Side-chain replacements in a minibinder against an Oceanospirillaceae dehydrogenase

The binder covers a mostly helical surface of a dehydrogenase from Oceanospirillaceae, where aromatic and leucine side chains lie beside a short glycine-containing loop and several acidic residues. The target chain shown may be a single domain of the enzyme. All structures and binding effects described here come from computation, and none has been measured.

Target sequence: MTDFYTYHLNLMKLAYNNLIKQPPFNDPAISADDAEFLEQFEALTKGFEKNETWAYEEGQLILSRLVRAYPHLVHLVARDLFWLFGGDCLHHMADEELERFAELDEARAEAERKGEPFDYLSERTRRFN

Starting binder sequence: SVTAAQHNRMSRLAYYYIRKALRKGEKTPEEVFNLAYEKFKDYLSEEFVENLTQAVVDFLRSE

Predicted starting complex, target first:
């Protein structure tokens, strides 16, 4: 069983690990601006892990910067993270994608109201396959 | 009180609600916005209302 929090935290860690393997981030002469992006992404992961309130706003800014400055790498970041952070990130999501994520969130909310466990990974997999 | 996670969750659901309602084509953008404003009134902040507005703008741009 993988809950909502752990699921998204694992996706952030996965995204970071994939990004550091790609240009421009894998260059020994990485620019200050590119290094700052990686530092912000790592700090975001830690802030989200600690349930810091600023993480949602920062996540929106970081993913927006990814789309603008690193469009060739957007595919390495799960769409779930765009939904999670919301705000400006939602501009990049199709209506069908929004529907699936919203239905998944509503199903989780219903399980919480009933006091029932919700295996987020299993439900996400079922609804997107 | 509403946690940051819950506020954020409500904000993205409100975005979806507006997009879905506008896609049906049964209500004007103003009517849909006003329904969302009332439906999510417990979560309203400046940023939340901006998100509702953006959902309408994004829909109109996609048409």
């Amino acid at each position: 069983m993988t809950d909502f929090y752990t699921y998204h935290l694992n996706l952030m860690k996965l995204a970071y690990n994939n990004l550091i393997k790609q240009p421009p981030f894998n260059d020994p002469a990485i620019s200050a601006d590119d290094a700052e992006f990686l530092e912000q992404f790592e700090a975001l992961t830690k802030g989200f892990e600690k349930n810091e309130t600023w993480a949602y706003e920062e996540g929106q800014l970081i993913l927006s910067r990814l789309v603008r400055a690193y469009p060739h790498l957007v595919h390495l970041v799960a769409r779930d993270l765009f939904w999670l952070f919301g705000g400006d990130c939602l501009h990049h999501m199709a209506d069908e994608e929004l529907e699936r994520f919203a239905e998944l969130d509503e199903a989780r909310a219903e399980a919480e109201r009933k006091g029932e466990p919700f295996d987020y990974l299993s439900e996400r997999t079922r609804r997107f396959n | 009180s509403v946690t940051a996670a819950q506020h954020n969750r409500m904000s993205r659901l409100a975005y979806y609600y507006i997009r879905k309602a506008l896609r049906k084509g049964e209500k004007t953008p103003e009517e849909v916005f006003n329904l969302a404003y009332e439906k999510f009134k417990d979560y309203l902040s400046e940023e939340f209302v901006e998100n509702l507005t953006q959902a309408v703008v994004d829909f109109l741009r996609s048409e």

The 63-residue binder lays its first helix across this surface, from target Thr53 and Tyr56, past Trp83 and Leu90, to Asp95 and Glu99. Its third helix meets target His91. Each step makes one replacement in the parent, meaning the best design so far, and is compared with that parent.

Step 1. Ala5Thr changes a residue near the start of the binder's first helix, where alanine rests against target Tyr56. The replacement seems to hurt predicted binding and is not kept. The binder shifts on the target, and threonine only grazes target Tyr5, Asn51 and Tyr56. Its branched, partly polar side chain may sit less comfortably against the Tyr56 ring than a methyl group does.

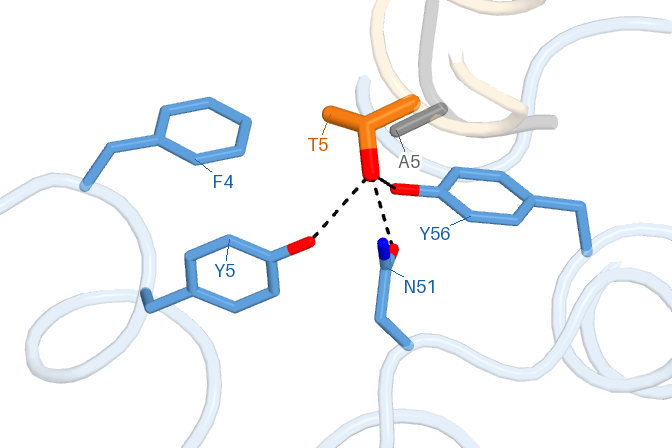
Ala5Thr near target Phe4, Tyr5, Asn51 and Tyr56, with the old side chain in gray, the new one in orange and target residues in blue. Throughout, dashed lines are the polar contacts of just the one model drawn; the text counts only contacts that most of the models share.

Step 2. Arg12Asp reverses a charge in the middle of the first helix. The arginine lies against target Trp83, hydrogen-bonds to the Leu84 backbone and forms a salt bridge with Asp105, although it is also near the like charge of target Arg108. With aspartate in place, the binder is predicted to hold the target far more loosely, so arginine stays. No reliable bound arrangement emerges. Aspartate cannot donate a hydrogen bond to a backbone carbonyl, and its charge is probably unwelcome near Asp105.

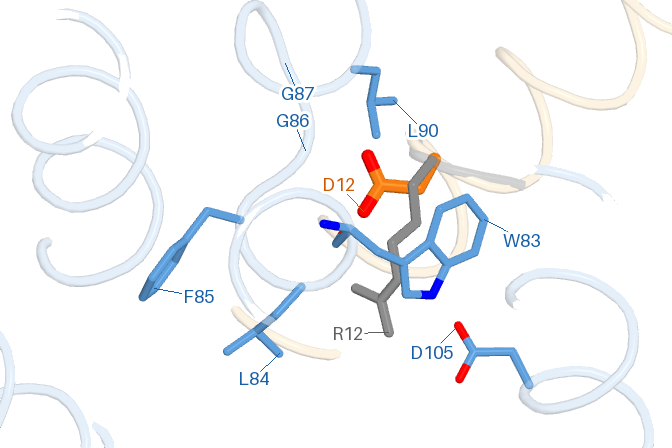
Arg12Asp, laid onto the parent's pose, near target Trp83, Leu84, Gly86 and Asp105.

Step 3. Gln6Glu adds a negative charge early in the first helix, at a residue with no lasting target contact. The variant is predicted to bind better and becomes the parent. Glutamate also stays clear of the target, but binder Arg9 now lies against target Asp105 and forms a salt bridge with it, while binder Arg12 gains contact with target Gly86. The benefit is presumably indirect: an acid near the start of a helix can stabilize it, and this one may also help position Arg9, a turn away.

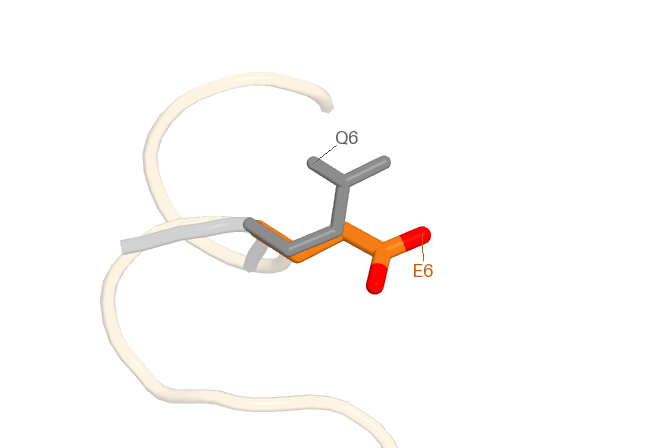
Gln6Glu, with no target residue close enough to be drawn.

Step 4. Arg12Tyr puts an aromatic ring in place of the binder arginine, which in this parent touches target Trp83, Leu84 and Gly86, hydrogen-bonds to the backbone of the first two, and pairs with Asp105. The replacement appears to damage predicted binding severely and is dropped. The variant has no dependable placement on the target. A rigid ring probably cannot follow the arginine's path to the backbone oxygens.

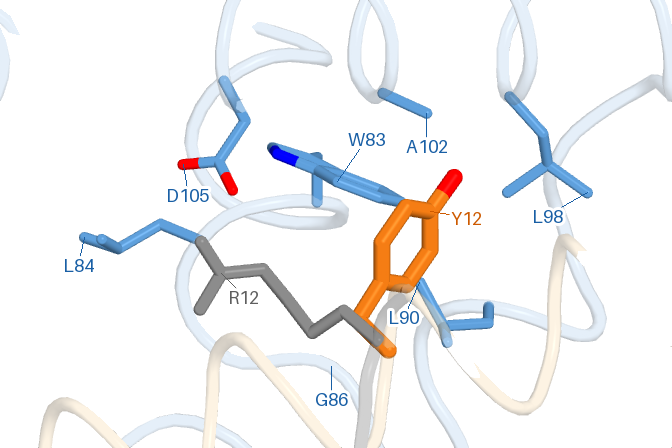
Arg12Tyr, laid onto the parent's pose, near target Trp83, Leu84, Leu90 and Asp105.

Step 5. Arg12Gln offers a neutral, flexible amide for the same contacts with target Trp83, Leu84, Gly86 and Asp105. Once glutamine is introduced, modelled binding is far looser, and the parent stands. Again the bound position is uncertain. Glutamine can donate hydrogen bonds, so that ability alone seems insufficient here; where the donor ends up may matter as well.

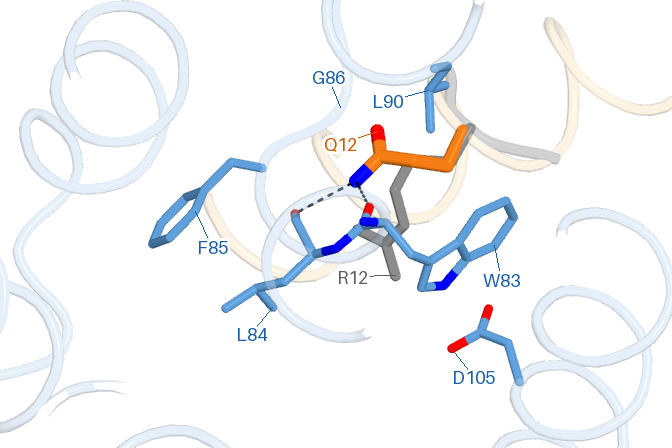
Arg12Gln near target Trp83, Leu84, Phe85, Gly86, Leu90 and Asp105.

Step 6. Val56Ile enlarges a residue of the binder's third helix that makes no persistent contact with the target. The variant is expected to bind about equally well and is not carried forward. Isoleucine likewise stays off the target, which probably explains why the extra carbon makes little difference.

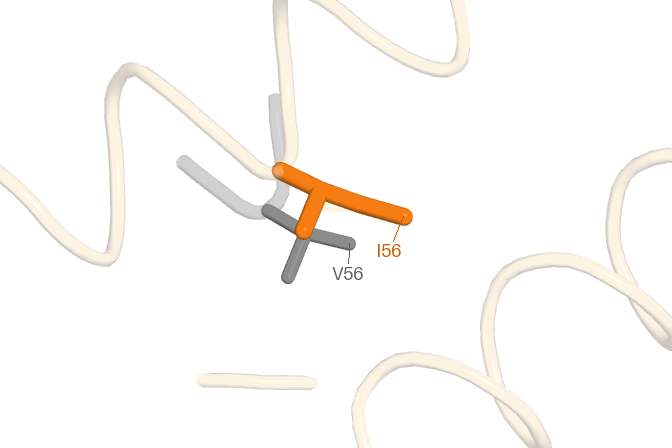
Val56Ile, with no target residue near enough to be shown.

Step 7. Tyr15Glu exchanges a ring for an acid in the first helix, where the binder's tyrosine lies against target Leu90 and Leu98. The change seems to hurt predicted binding badly, and tyrosine is retained. No trustworthy model of the complex results. The likely reason is that the two leucines lose a broad nonpolar partner and are offered a charge that is costly to bury.

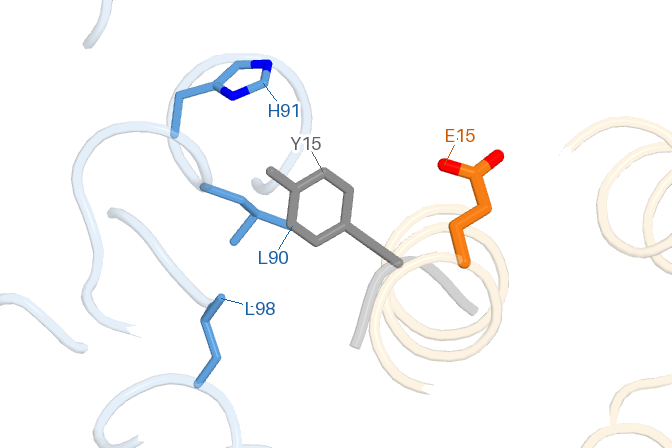
Tyr15Glu near target Leu90, His91 and Leu98.

Step 8. Asn8Val replaces a first-helix residue that touches target Tyr56 and hydrogen-bonds to the backbone of target Leu84. With valine there, the binder is predicted to bind more loosely, and the replacement is discarded. Valine preserves the Tyr56 contact but has no polar group for the hydrogen bond, whose loss probably accounts for the decline.

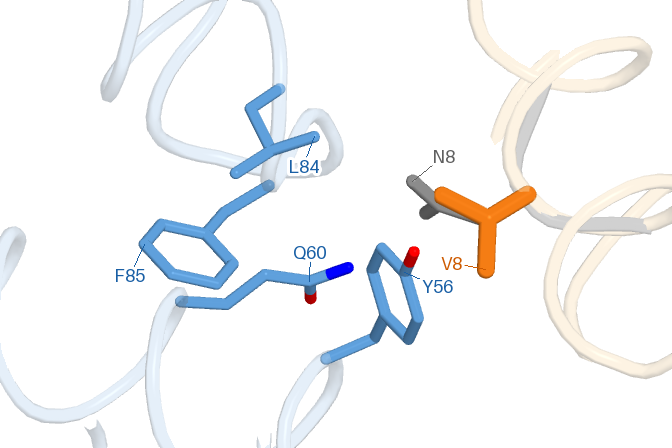
Asn8Val near target Tyr56, Gln60, Leu84 and Phe85.

Step 9. Tyr16Val shrinks a first-helix side chain that rests on target Leu98, Glu99 and Ala102. The variant is computed to bind better and becomes the parent. Valine keeps those contacts and adds target Trp83. Further along the helix, binder Lys20 now touches target Glu99 and binder Arg23 forms a salt bridge with it. Binder Arg12 loses its salt bridge with target Asp105, but also its proximity to Arg108. A compact nonpolar group may let the helix settle closer and bring its basic residues within reach of Glu99.

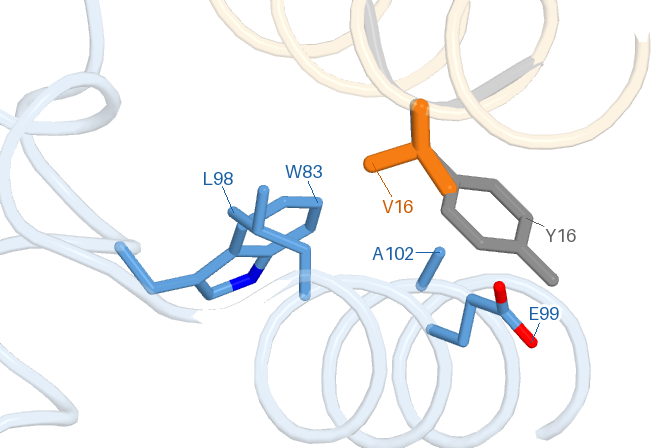
Tyr16Val near target Trp83, Leu98, Glu99 and Ala102.

Step 10. Arg12Val places a short hydrocarbon where the binder's arginine now contacts target Trp83, Leu84, Gly86 and Leu90 and hydrogen-bonds to the Leu84 backbone. This appears very harmful to predicted binding and is not kept. Valine touches only Trp83 and Leu90, and binder Val16 loses contact with target Glu99 and Ala102. Binder Asn8 gains hydrogen bonds to target Gln60 and the Leu84 backbone, apparently without compensating. Nonpolar contact alone seems inadequate at position 12.

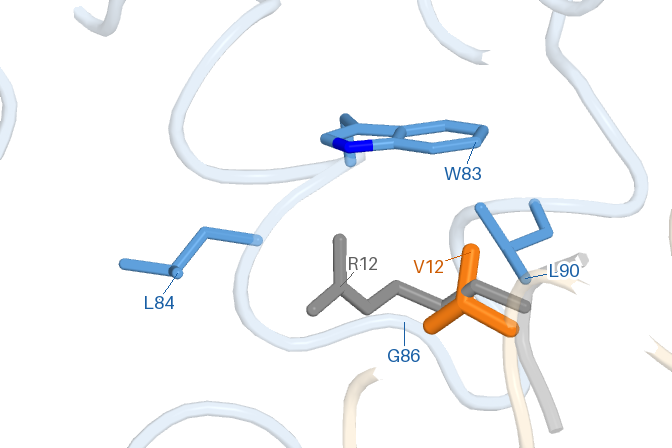
Arg12Val near target Trp83, Leu84, Gly86 and Leu90.

Step 11. Ala5Pro introduces a ring at the binder position that leans on target Tyr56. With proline in place, predicted binding is much as before, and the parent keeps alanine. Proline maintains the Tyr56 contact. It is often tolerated near the start of a helix, and its compact nonpolar ring may suit the tyrosine better than threonine does.

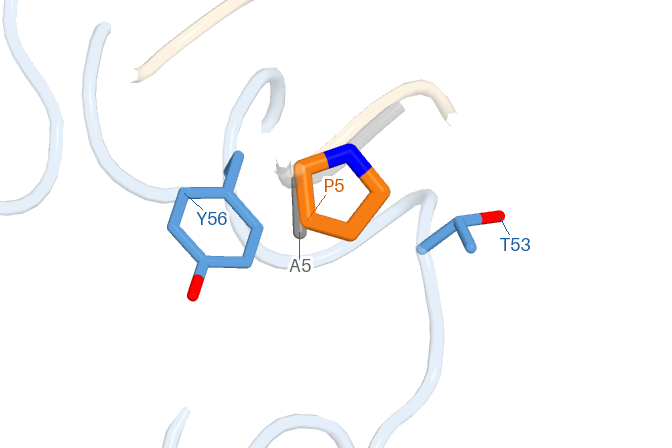
Ala5Pro near target Thr53 and Tyr56.

Step 12. Arg12Asn substitutes a short amide for the arginine that meets target Trp83, Leu84, Gly86 and Leu90 and bonds to the Leu84 backbone. The variant is predicted to bind about equally well, so the parent is unchanged. Asparagine touches Trp83 and Leu90, and binder Asn8 gains the same hydrogen bonds as in the valine variant. Unlike valine, however, asparagine hydrogen-bonds to the Trp83 backbone. A well-placed bond to this stretch of backbone may therefore matter more than positive charge. The contacts do not explain why glutamine fares so differently, and it is tested in a different parent, one with Tyr16.

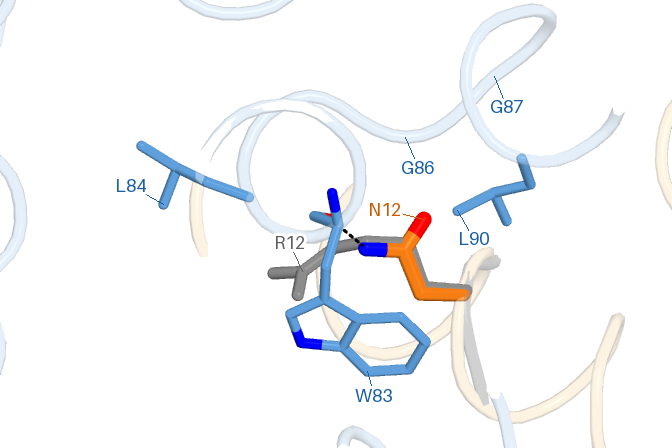
Arg12Asn near target Trp83, Leu84, Gly86, Gly87 and Leu90.

Step 13. Tyr15Phe removes the hydroxyl from the binder ring that now lies against target Leu90, His91 and Leu98. The replacement seems to weaken predicted binding and is set aside. Phenylalanine touches the same residues, but the salt bridge between binder Arg23 and target Glu99 disappears. The hydroxyl may help orient the ring near His91, although the ring's own contacts do not account for the loss.

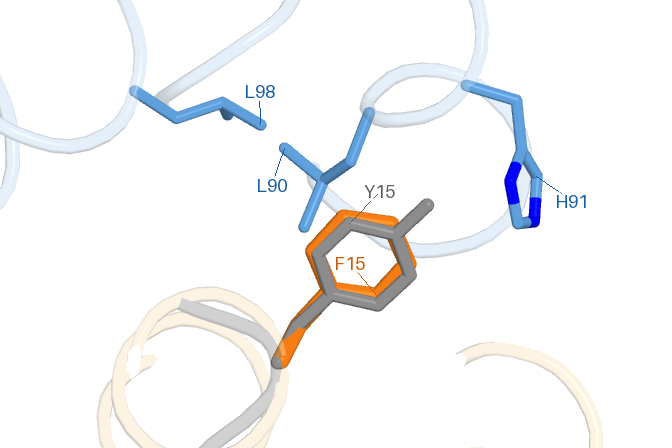
Tyr15Phe near target Leu90, His91 and Leu98.

Step 14. Val16Ile adds one carbon to the binder side chain nestled among target Trp83, Leu98, Glu99 and Ala102. Once it is added, the binder is expected to hold the target far more loosely, so valine stays. Isoleucine loses the Glu99 contact, and binder Leu13 no longer reaches target Ala102. Since valine also outperforms tyrosine, space here is probably tight, and even a little extra bulk may push the helix away.

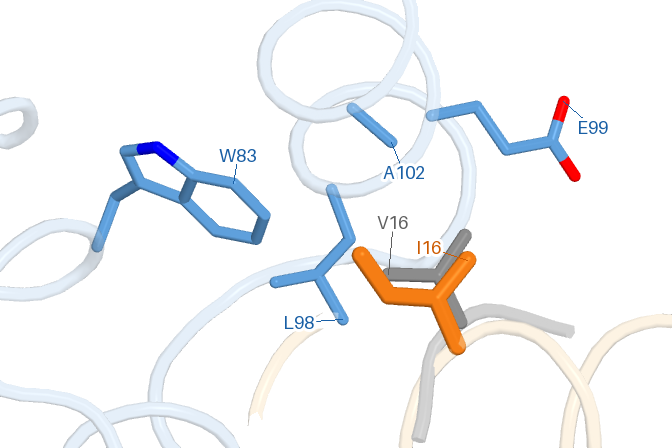
Val16Ile near target Trp83, Leu98, Glu99 and Ala102.

Step 15. Arg23Tyr removes a charge late in the first helix, where the binder's arginine lies against target Asp95 and forms salt bridges with Asp95 and Glu99. The variant is predicted to bind worse and is dropped. Tyrosine only brushes Asp95, and both salt bridges are gone. This acidic patch appears to prefer a long, positively charged partner to a neutral ring.

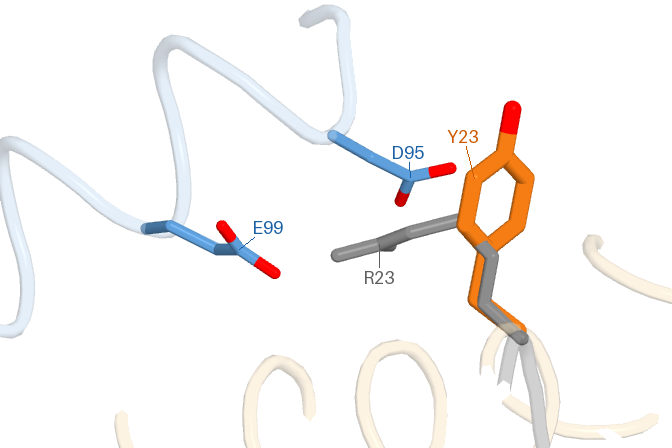
Arg23Tyr near target Asp95 and Glu99.

Step 16. Ala55Ser adds a hydroxyl to a third-helix residue that has no consistent target contact. The replacement seems to help predicted binding greatly and is carried forward. Serine hydrogen-bonds to target Asp88 and His91. In the first helix, binder Asn8 switches its backbone partner from target Phe85 to Leu84, and binder Arg12 regains its salt bridge with Asp105, along with its proximity to Arg108. Contacts from Arg12 to target Leu90 and from binder Val16 to Glu99 are lost. The small hydroxyl probably anchors the third helix by reaching polar partners that alanine cannot use.

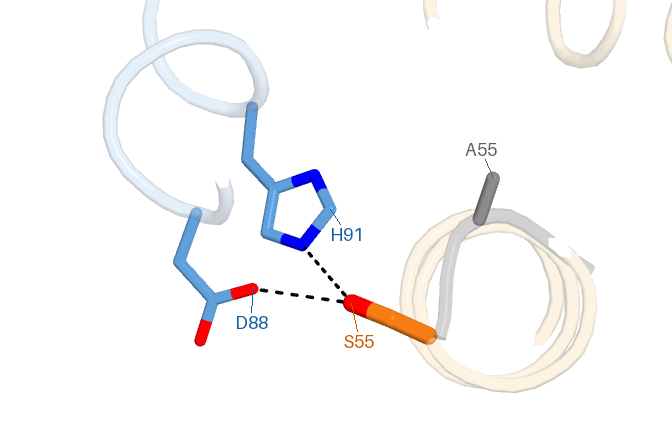
Ala55Ser near target Asp88 and His91, with the earlier binder laid onto the new pose.

The best design overall combines Gln6Glu, Tyr16Val and Ala55Ser. It is predicted to bind far better than the starting binder, and its interface is modelled with confidence.

Final binder sequence: SVTAAEHNRMSRLAYVYIRKALRKGEKTPEEVFNLAYEKFKDYLSEEFVENLTQSVVDFLRSE

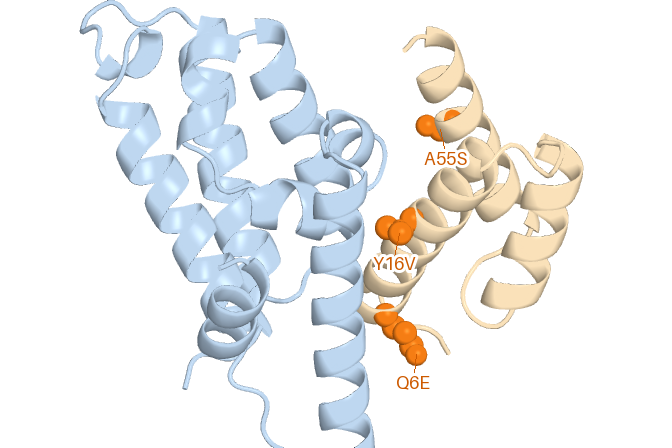
The whole final complex, with the target in pale blue, the binder in pale orange and the side chains that differ from the start as orange spheres.

The predictions favor a binder whose first helix covers the target's nonpolar center with closely fitted side chains. Binder position 15 is best served by tyrosine, which covers target Leu90 and Leu98 and, in the final design, hydrogen-bonds to His91. Position 16 favors a compact valine against target Trp83 and Ala102, with binder Leu13 alongside. Positions 8 and 12 favor polar groups that reach the target backbone around Trp83 and Leu84: asparagine at 8 and arginine at 12, where asparagine does about as well in the one parent tested.

Around this center, the predictions favor basic binder residues facing the target's acids, with Arg9 at Asp105, Arg19 and Arg23 at Asp95, and Lys20 at Glu99, although of these only Arg23 is tested by replacement. They also favor serine at binder position 55 for target Asp88 and His91, alanine or proline at 5 near target Tyr56, and glutamate at 6, away from the interface. The choices they weigh against are extra bulk at 16; aspartate, tyrosine, glutamine or valine at 12; glutamate or, less severely, phenylalanine at 15; threonine at 5; valine at 8; and tyrosine at 23.